# Shaping a minibinder against a peptidylprolyl isomerase

The target is a peptidylprolyl isomerase from the fungal group Dikarya, or possibly one domain of it. Such enzymes interconvert the cis and trans forms of peptide bonds preceding proline.

Target sequence: MAGRLVQVARSSLRSTTTPLSYRSFIRTFTSSSPRMGVEVKNIADGDGKNFPKKGGTVTMHYVGTLANGTKFDSSRDRGKPFVTEIGIGRVIKGWDEGVPQLSLGQKAILVCSADYAYGPRGVPGAIPPNATLNFEVELLKIN

The site includes the aromatic residues Y62, F72, F82, W95 and Y118, the charged D73 and R78, a loop spanning R90 to I92, and a proline-rich loop from R121 to P129.

The starting design is a helical minibinder of 80 residues: DKEMEEILKKEYKIMSKLSDEEIKKHLKKFFKSLGLNYDNELDRGIIFNAFKKYYEKYKKELPEKEKKLYFRLKKIFESQ

Here is the predicted structure of the unmutated complex.
């Protein structure tokens, strides 16, 4: 893979022009998901009516896992719901954009790209560089 | 894990010598040095879990001031 153009075209000569780059082909073929930012994968419907507003308070449970399933944080392990103001930078960007998409009572997985989580730096010993994070969340209360 | 353990070893030594107000100011700098934000509530949870894990692994070996620091940190983090 390193240093090679990967083109899937039998009639094309591989060397004379730059028709499709390896990165362009790989992105099209292998990057079926998740979308950049945050993807909301529904588990159980909420009321479909009451959604958090920017700066509003939410009460929720969450379990955060790495792509390999390793848990890095959980409000359920602490036995106490997590309470925060949403949409104003008190949590990661994936939550600020993802949680307002949930209605009261909804359970979902927020799939947060690294850019919407901890980026190329990660958190030493807890979150690897460039990690996509999964948050199984349950929106318990909107105030 | 060894990188975070070396970081936390130094942080326990530093903060055990500080007042609680000095610790709060130090924590903001510490978070920033990791590319984190102390005002981000998820960042605080992850980092406190790291301090807790370090304490639980090394508590029998820690100097008394550093053992006491863990409980001071727990109070500080819970007061958020």
């Amino acid at each position: 893979m390193a240093g090679r153009l990967v083109q899937v075209a039998r009639s094309s000569l591989r060397s004379t022009t730059t028709p499709l780059s390896y990165r362009s082909f790989i992105r099209t073929f292998t990057s079926s998901s998740p979308r950049m930012g945050v993807e909301v994968k529904n588990i159980a419907d909420g009321d479909g009516k009451n959604f958090p507003k920017k700066g509003g308070t939410v009460t929720m449970h969450y379990v955060g896992t790495l792509a390999n399933g390793t848990k890095f944080d959980s409000s359920r392990d602490r036995g106490k719901p997590f309470v925060t103001e949403i949409g104003i930078g008190r949590v990661i960007k994936g939550w600020d954009e993802g949680v307002p998409q949930l209605s009261l009572g909804q359970k979902a997985i927020l799939v947060c790209s690294a850019d919407y989580a901890y980026g190329p730096r990660g958190v030493p010993g807890a979150i690897p560089p460039n990690a996509t994070l999964n948050f199984e969340v349950e929106l318990l209360k909107i105030n | 894990d060894k990188e975070m353990e070396e970081i936390l070893k130094k942080e326990y030594k530093i903060m055990s010598k500080l007042s609680d107000e000095e610790i709060k100011k130090h924590l903001k700098k510490f978070f920033k040095s990791l590319g984190l934000n102390y005002d981000n509530e998820l960042d605080r949870g992850i980092i406190f879990n790291a301090f807790k894990k370090y304490y639980e692994k090394y508590k029998k070996e820690l100097p008394e001031k550093e053992k006491k620091l863990y409980f001071r940190l727990k109070k500080i983090f819970e007061s958020q």

Nothing here is measured: every structure and outcome is a computed prediction. Each mutant is made from the current lead, the best design so far, and compared with it. Substitutions always belong to the binder.

## 1. F30Y

Binder F30, in helix 2, has no steady contact with the target. With tyrosine there, the mutant ranks worse than the start. Y30 only grazes target P124, and although helix 3 gains packing against target D73, V123 and G125, the contacts do not explain the decline.

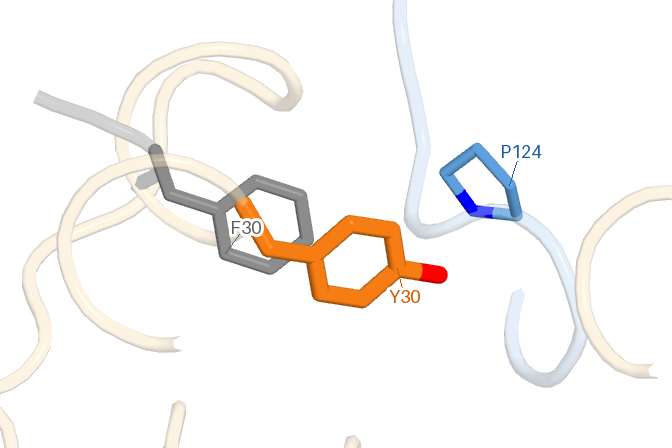
Binder F30Y beside target P124, with the old side chain gray, the new one orange and target residues blue. These views use one predicted model apiece and draw its polar contacts as dashes; the text counts only contacts that most of the models share.

## 2. K53F

Phenylalanine replaces binder K53, a helix 3 residue without a steady target partner. This mutant scores below the start. F53 finds no partner either, and the pose shifts, so the ring probably adds hydrophobic surface with nowhere to bury it.

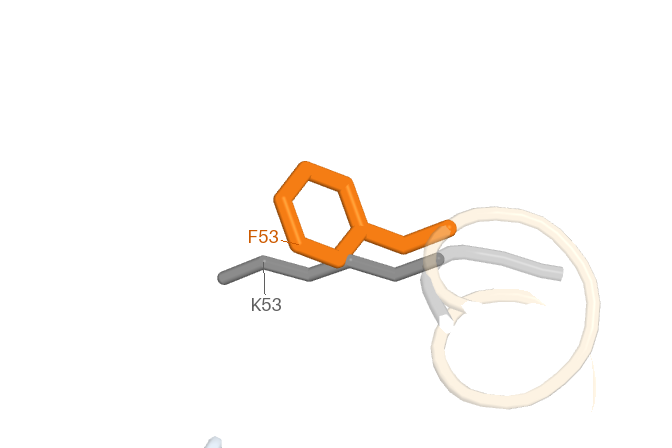
Binder K53F, with no target residue near enough to be drawn.

## 3. L42Q

Binder L42, in helix 3, nestles among target Y62, F82, V91, I92 and W95. The glutamine mutant is predicted to bind far worse, and no reliable binding arrangement emerges. In this background, the leucine appears to be a necessary hydrophobic anchor.

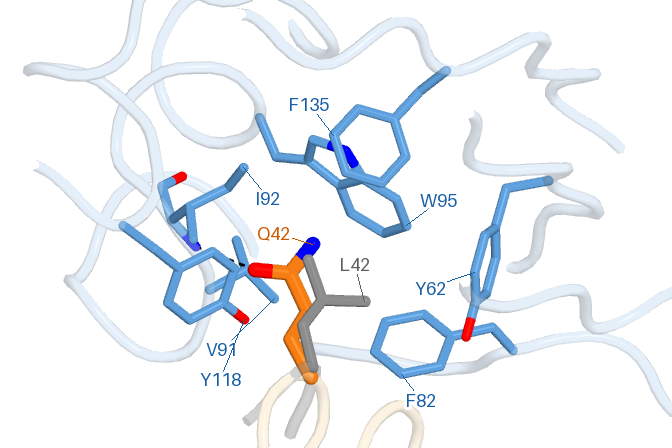
Binder L42Q among target Y62, F82, V91, I92 and W95.

## 4. I46V

This substitution trims one carbon from binder I46, which rests against target F72 and Y118 from helix 3. It comes out behind in the prediction, and the start remains the current lead. V46 keeps both partners and adds target V123 and I127, but may fill the space less snugly.

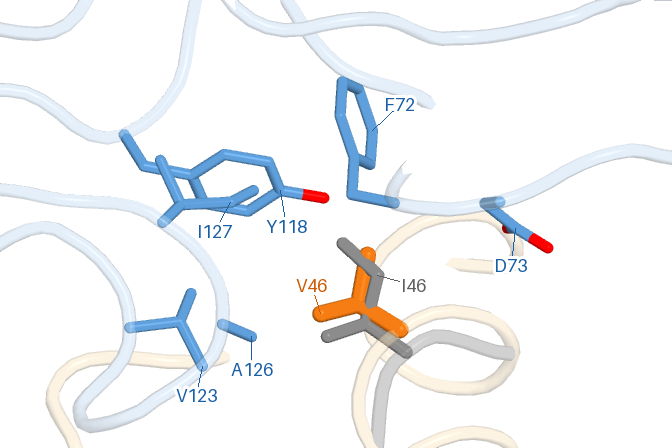
Binder I46V with target F72, Y118, V123 and I127.

## 5. G45N, I46V and A50G

Three helix 3 residues change together: G45, which brushes target D73; I46, which lies against target F72 and Y118; and A50, which has no steady contact. The mutant ranks far better and becomes the current lead, carrying all three substitutions forward.

N45 packs against target R78, V46 meets target F72, D73, Y118, V123 and I127, and G50 skims target P124 to A126. Binder M4 gains contacts, while L36 and N40 lose some. The helix may sit more closely against the proline-rich loop, but no single substitution can take the credit.

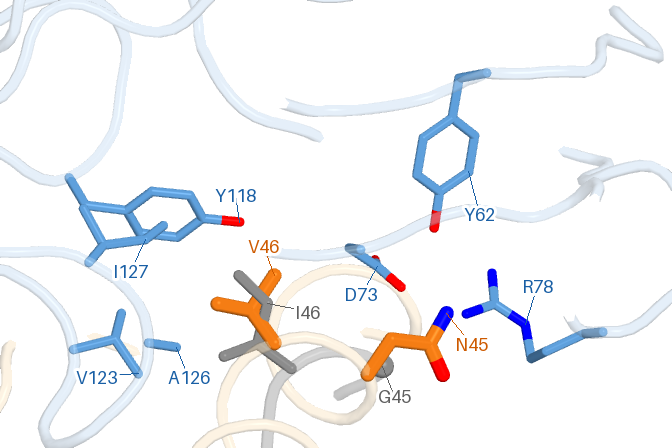
Binder I46V and G45N with target D73, R78, Y118, V123 and I127.

## 6. V46G

Glycine removes the binder side chain lying among target F72, D73, Y118, V123 and I127. The result is far inferior by the score, and the binder can no longer be placed with confidence. This patch probably needs a side chain to fill it, and V46 stays.

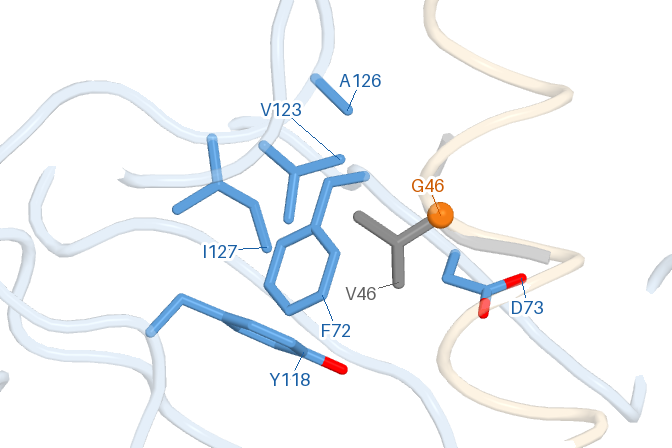
Binder V46G with target F72, D73, Y118, V123 and I127.

## 7. M4G

Binder M4, in helix 1, lies along target G122, V123, P124, P128 and P129. The glycine mutant is predicted to bind better and becomes the current lead. G4 only brushes target P124 and G125, and binder V46 loses target F72. Despite its contacts, methionine may have crowded the loop.

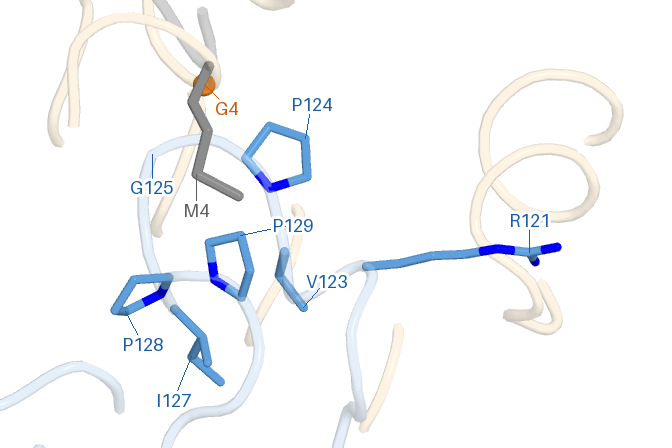
Binder M4G beside target V123, P124, G125, P128 and P129.

## 8. L8F

Binder L8, one turn along helix 1, presses against target P124. Phenylalanine scores below the current lead and is dropped. F8 hardly reaches the proline, and among other rearrangements binder N45 loses target R78 and binder V46 loses target D73. The bulky ring may unseat the binder.

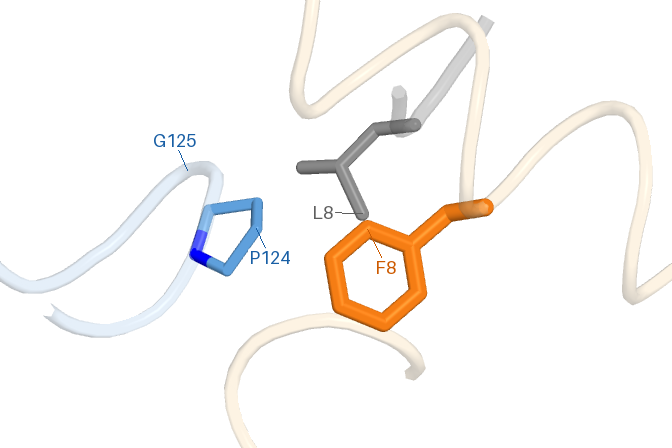
Binder L8F beside target P124 and G125.

## 9. D1W, G35F and E41W

Aromatic residues replace binder D1, which grazes target P128 and P129; loop residue G35, which grazes target R121; and helix 3 residue E41, which contacts target F82. The combination ranks worse and is not kept.

W1 spreads across the proline-rich loop, F35 leans on R121 and W41 retains F82, while binder L34 loses its backbone hydrogen bond to R121. The cost cannot be assigned to any one substitution.

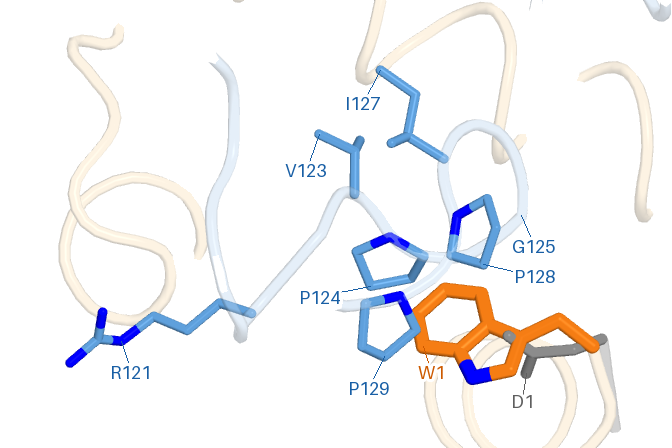
Binder D1W with target V123, P124, I127, P128 and P129.

## 10. G4V

Valine restores a side chain where binder G4 lightly touches target P124 and G125. It comes out far behind in the prediction. V4 packs against P124, and the backbone hydrogen bond to target R121 moves from binder L34 to S33. Like methionine, a branched side chain may obstruct close approach to the loop.

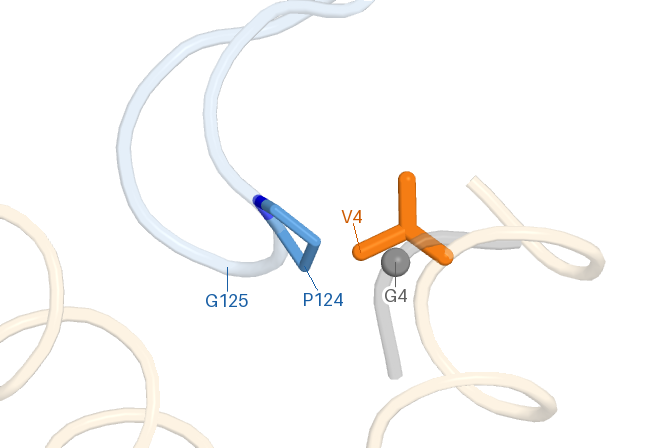
Binder G4V beside target P124 and G125.

## 11. N45A

Binder N45 rests against target R78. Shortened to alanine, it yields a mutant predicted to bind far worse. A45 makes only glancing contact with target Y62, D73 and R78, and new contacts from binder D43 and V46 do not compensate. The longer, polar amide probably suits this charged edge of the site.

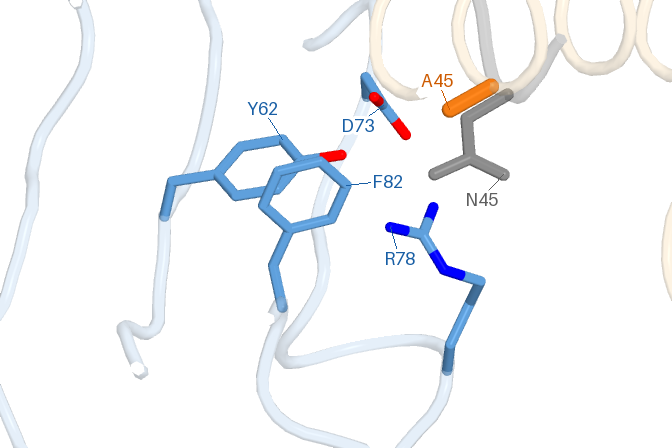
Binder N45A with target Y62, D73, R78 and F82.

## 12. G50K

Lysine replaces binder G50, which skims target P124, G125 and A126. The mutant scores far below the current lead. K50 packs against G125 and A126 and hydrogen-bonds to the G125 backbone, but binder I7 and L8 both lose P124. The long side chain may wedge the loop away from helix 1.

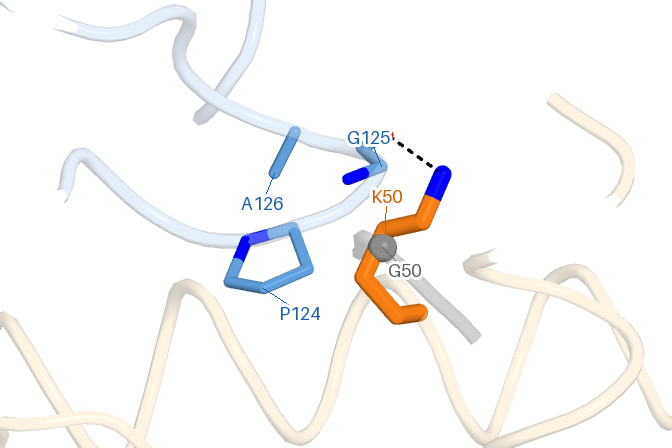
Binder G50K beside target P124, G125 and A126.

## 13. N49K

Binder N49, in helix 3, hydrogen-bonds to target D73 and the backbone of target F72. Lysine here is inferior by the score. K49 lies against target F72 and A126 without either bond, and binder N45 loses target R78. A well-placed amide seems more useful than a positive charge near D73.

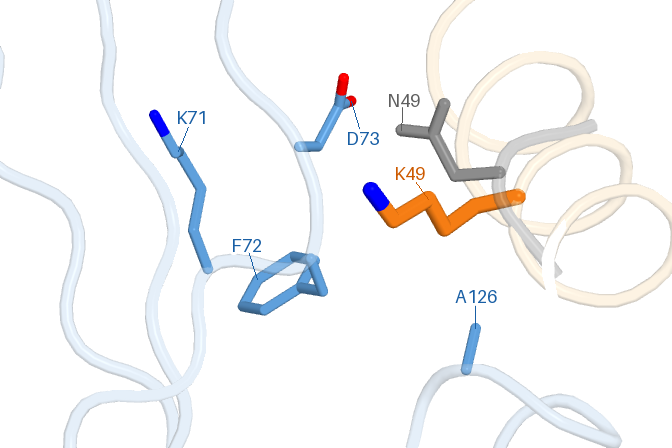
Binder N49K with target K71, F72, D73 and A126.

## 14. G35E

Glutamate replaces binder G35, which sits at the fringe of target R121. The mutant ranks about level with the current lead and is not adopted. E35 packs against R121 and forms a salt bridge, but binder L34 loses its backbone hydrogen bond to that residue, so gain and loss may cancel.

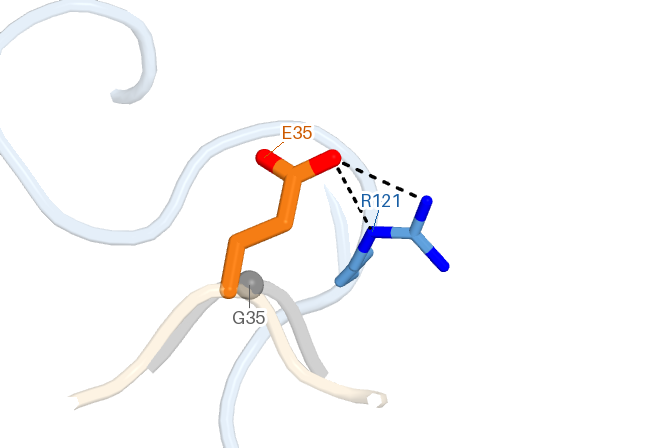
Binder G35E beside target R121.

## 15. V46N

In the current lead, binder V46 contacts target D73, V123 and I127. Asparagine, similar in size but polar, ranks far worse. N46 meets target F72, Y118, V123 and I127 and hydrogen-bonds to Y118, while binder N45 loses target R78. Burying an amide here probably costs more than the bond repays.

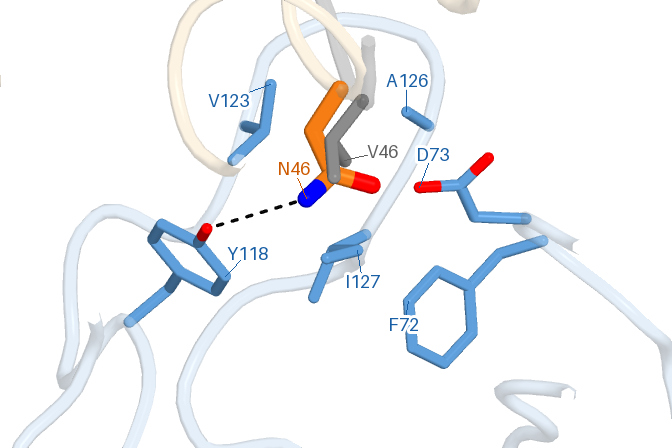
Binder V46N with target F72, Y118, V123 and I127.

## 16. F30N, L34F and N40Q

In binder helix 2, F30 grazes target P124, while L34 packs against it and makes a backbone hydrogen bond to target R121. Binder loop residue N40 bonds to the backbone of target R90. Substituting all three leaves the prediction essentially unchanged, and the current lead stays.

N30 has no steady contact, F34 keeps P124 but not the R121 bond, and Q40 leans on R90 while bonding to the backbone of target G89. These positions may be tolerant, or opposing effects may balance.

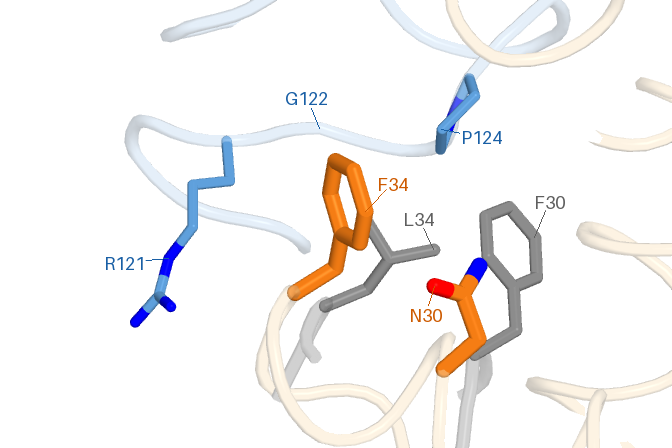
Binder L34F and F30N with target R121, G122 and P124.

## 17. L42Q

Binder L42 now sits against target Y62, F82, V91 and W95. In this background, glutamine scores above the current lead and is kept. Q42 packs against target V91 and I92 and hydrogen-bonds to the I92 backbone, while binder K53 gains a bond to the backbone of target K71.

The same substitution ranks far worse in mutant 3. The intervening changes may hold helix 3 where the amide can find a partner.

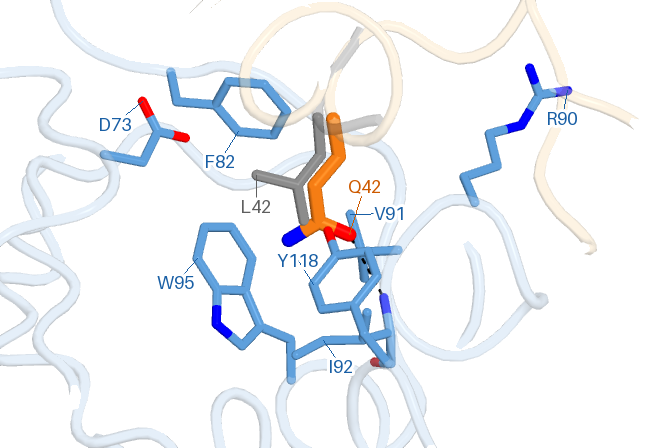
Binder L42Q with target F82, V91, I92 and W95.

## The resulting design

The best design overall combines M4G, L42Q, G45N, I46V and A50G. It is predicted to bind far better than the start, with a confidently modelled interface.

Final sequence: DKEGEEILKKEYKIMSKLSDEEIKKHLKKFFKSLGLNYDNEQDRNVIFNGFKKYYEKYKKELPEKEKKLYFRLKKIFESQ

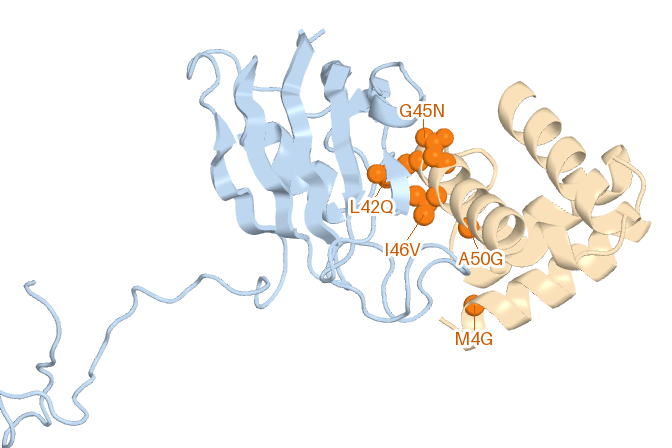
The final complex, with the target pale blue, the binder pale orange and side chains that differ from the start as orange spheres.

## What this target wants from a binder

Binder helix 3 carries most of the interface. The predictions favor a branched hydrophobic residue at 46, against target V123 and I127, flanked by amides: N45 against target R78, and N49 bonding to target F72 and D73. Position 42 depends on context, with leucine favored in the starting design and glutamine once the other retained substitutions are present.

Along the target's proline-rich loop, the predictions favor glycine at binder positions 4 and 50, with binder I7, L8 and L34 resting on target P124. They disfavor bulk at 4 or 50, phenylalanine at 8 or 53, glycine or asparagine at 46, and loss of the amides at 45 and 49. Extra contacts at the rim, whether aromatic packing or a salt bridge, bring no predicted gain in the mutants tried.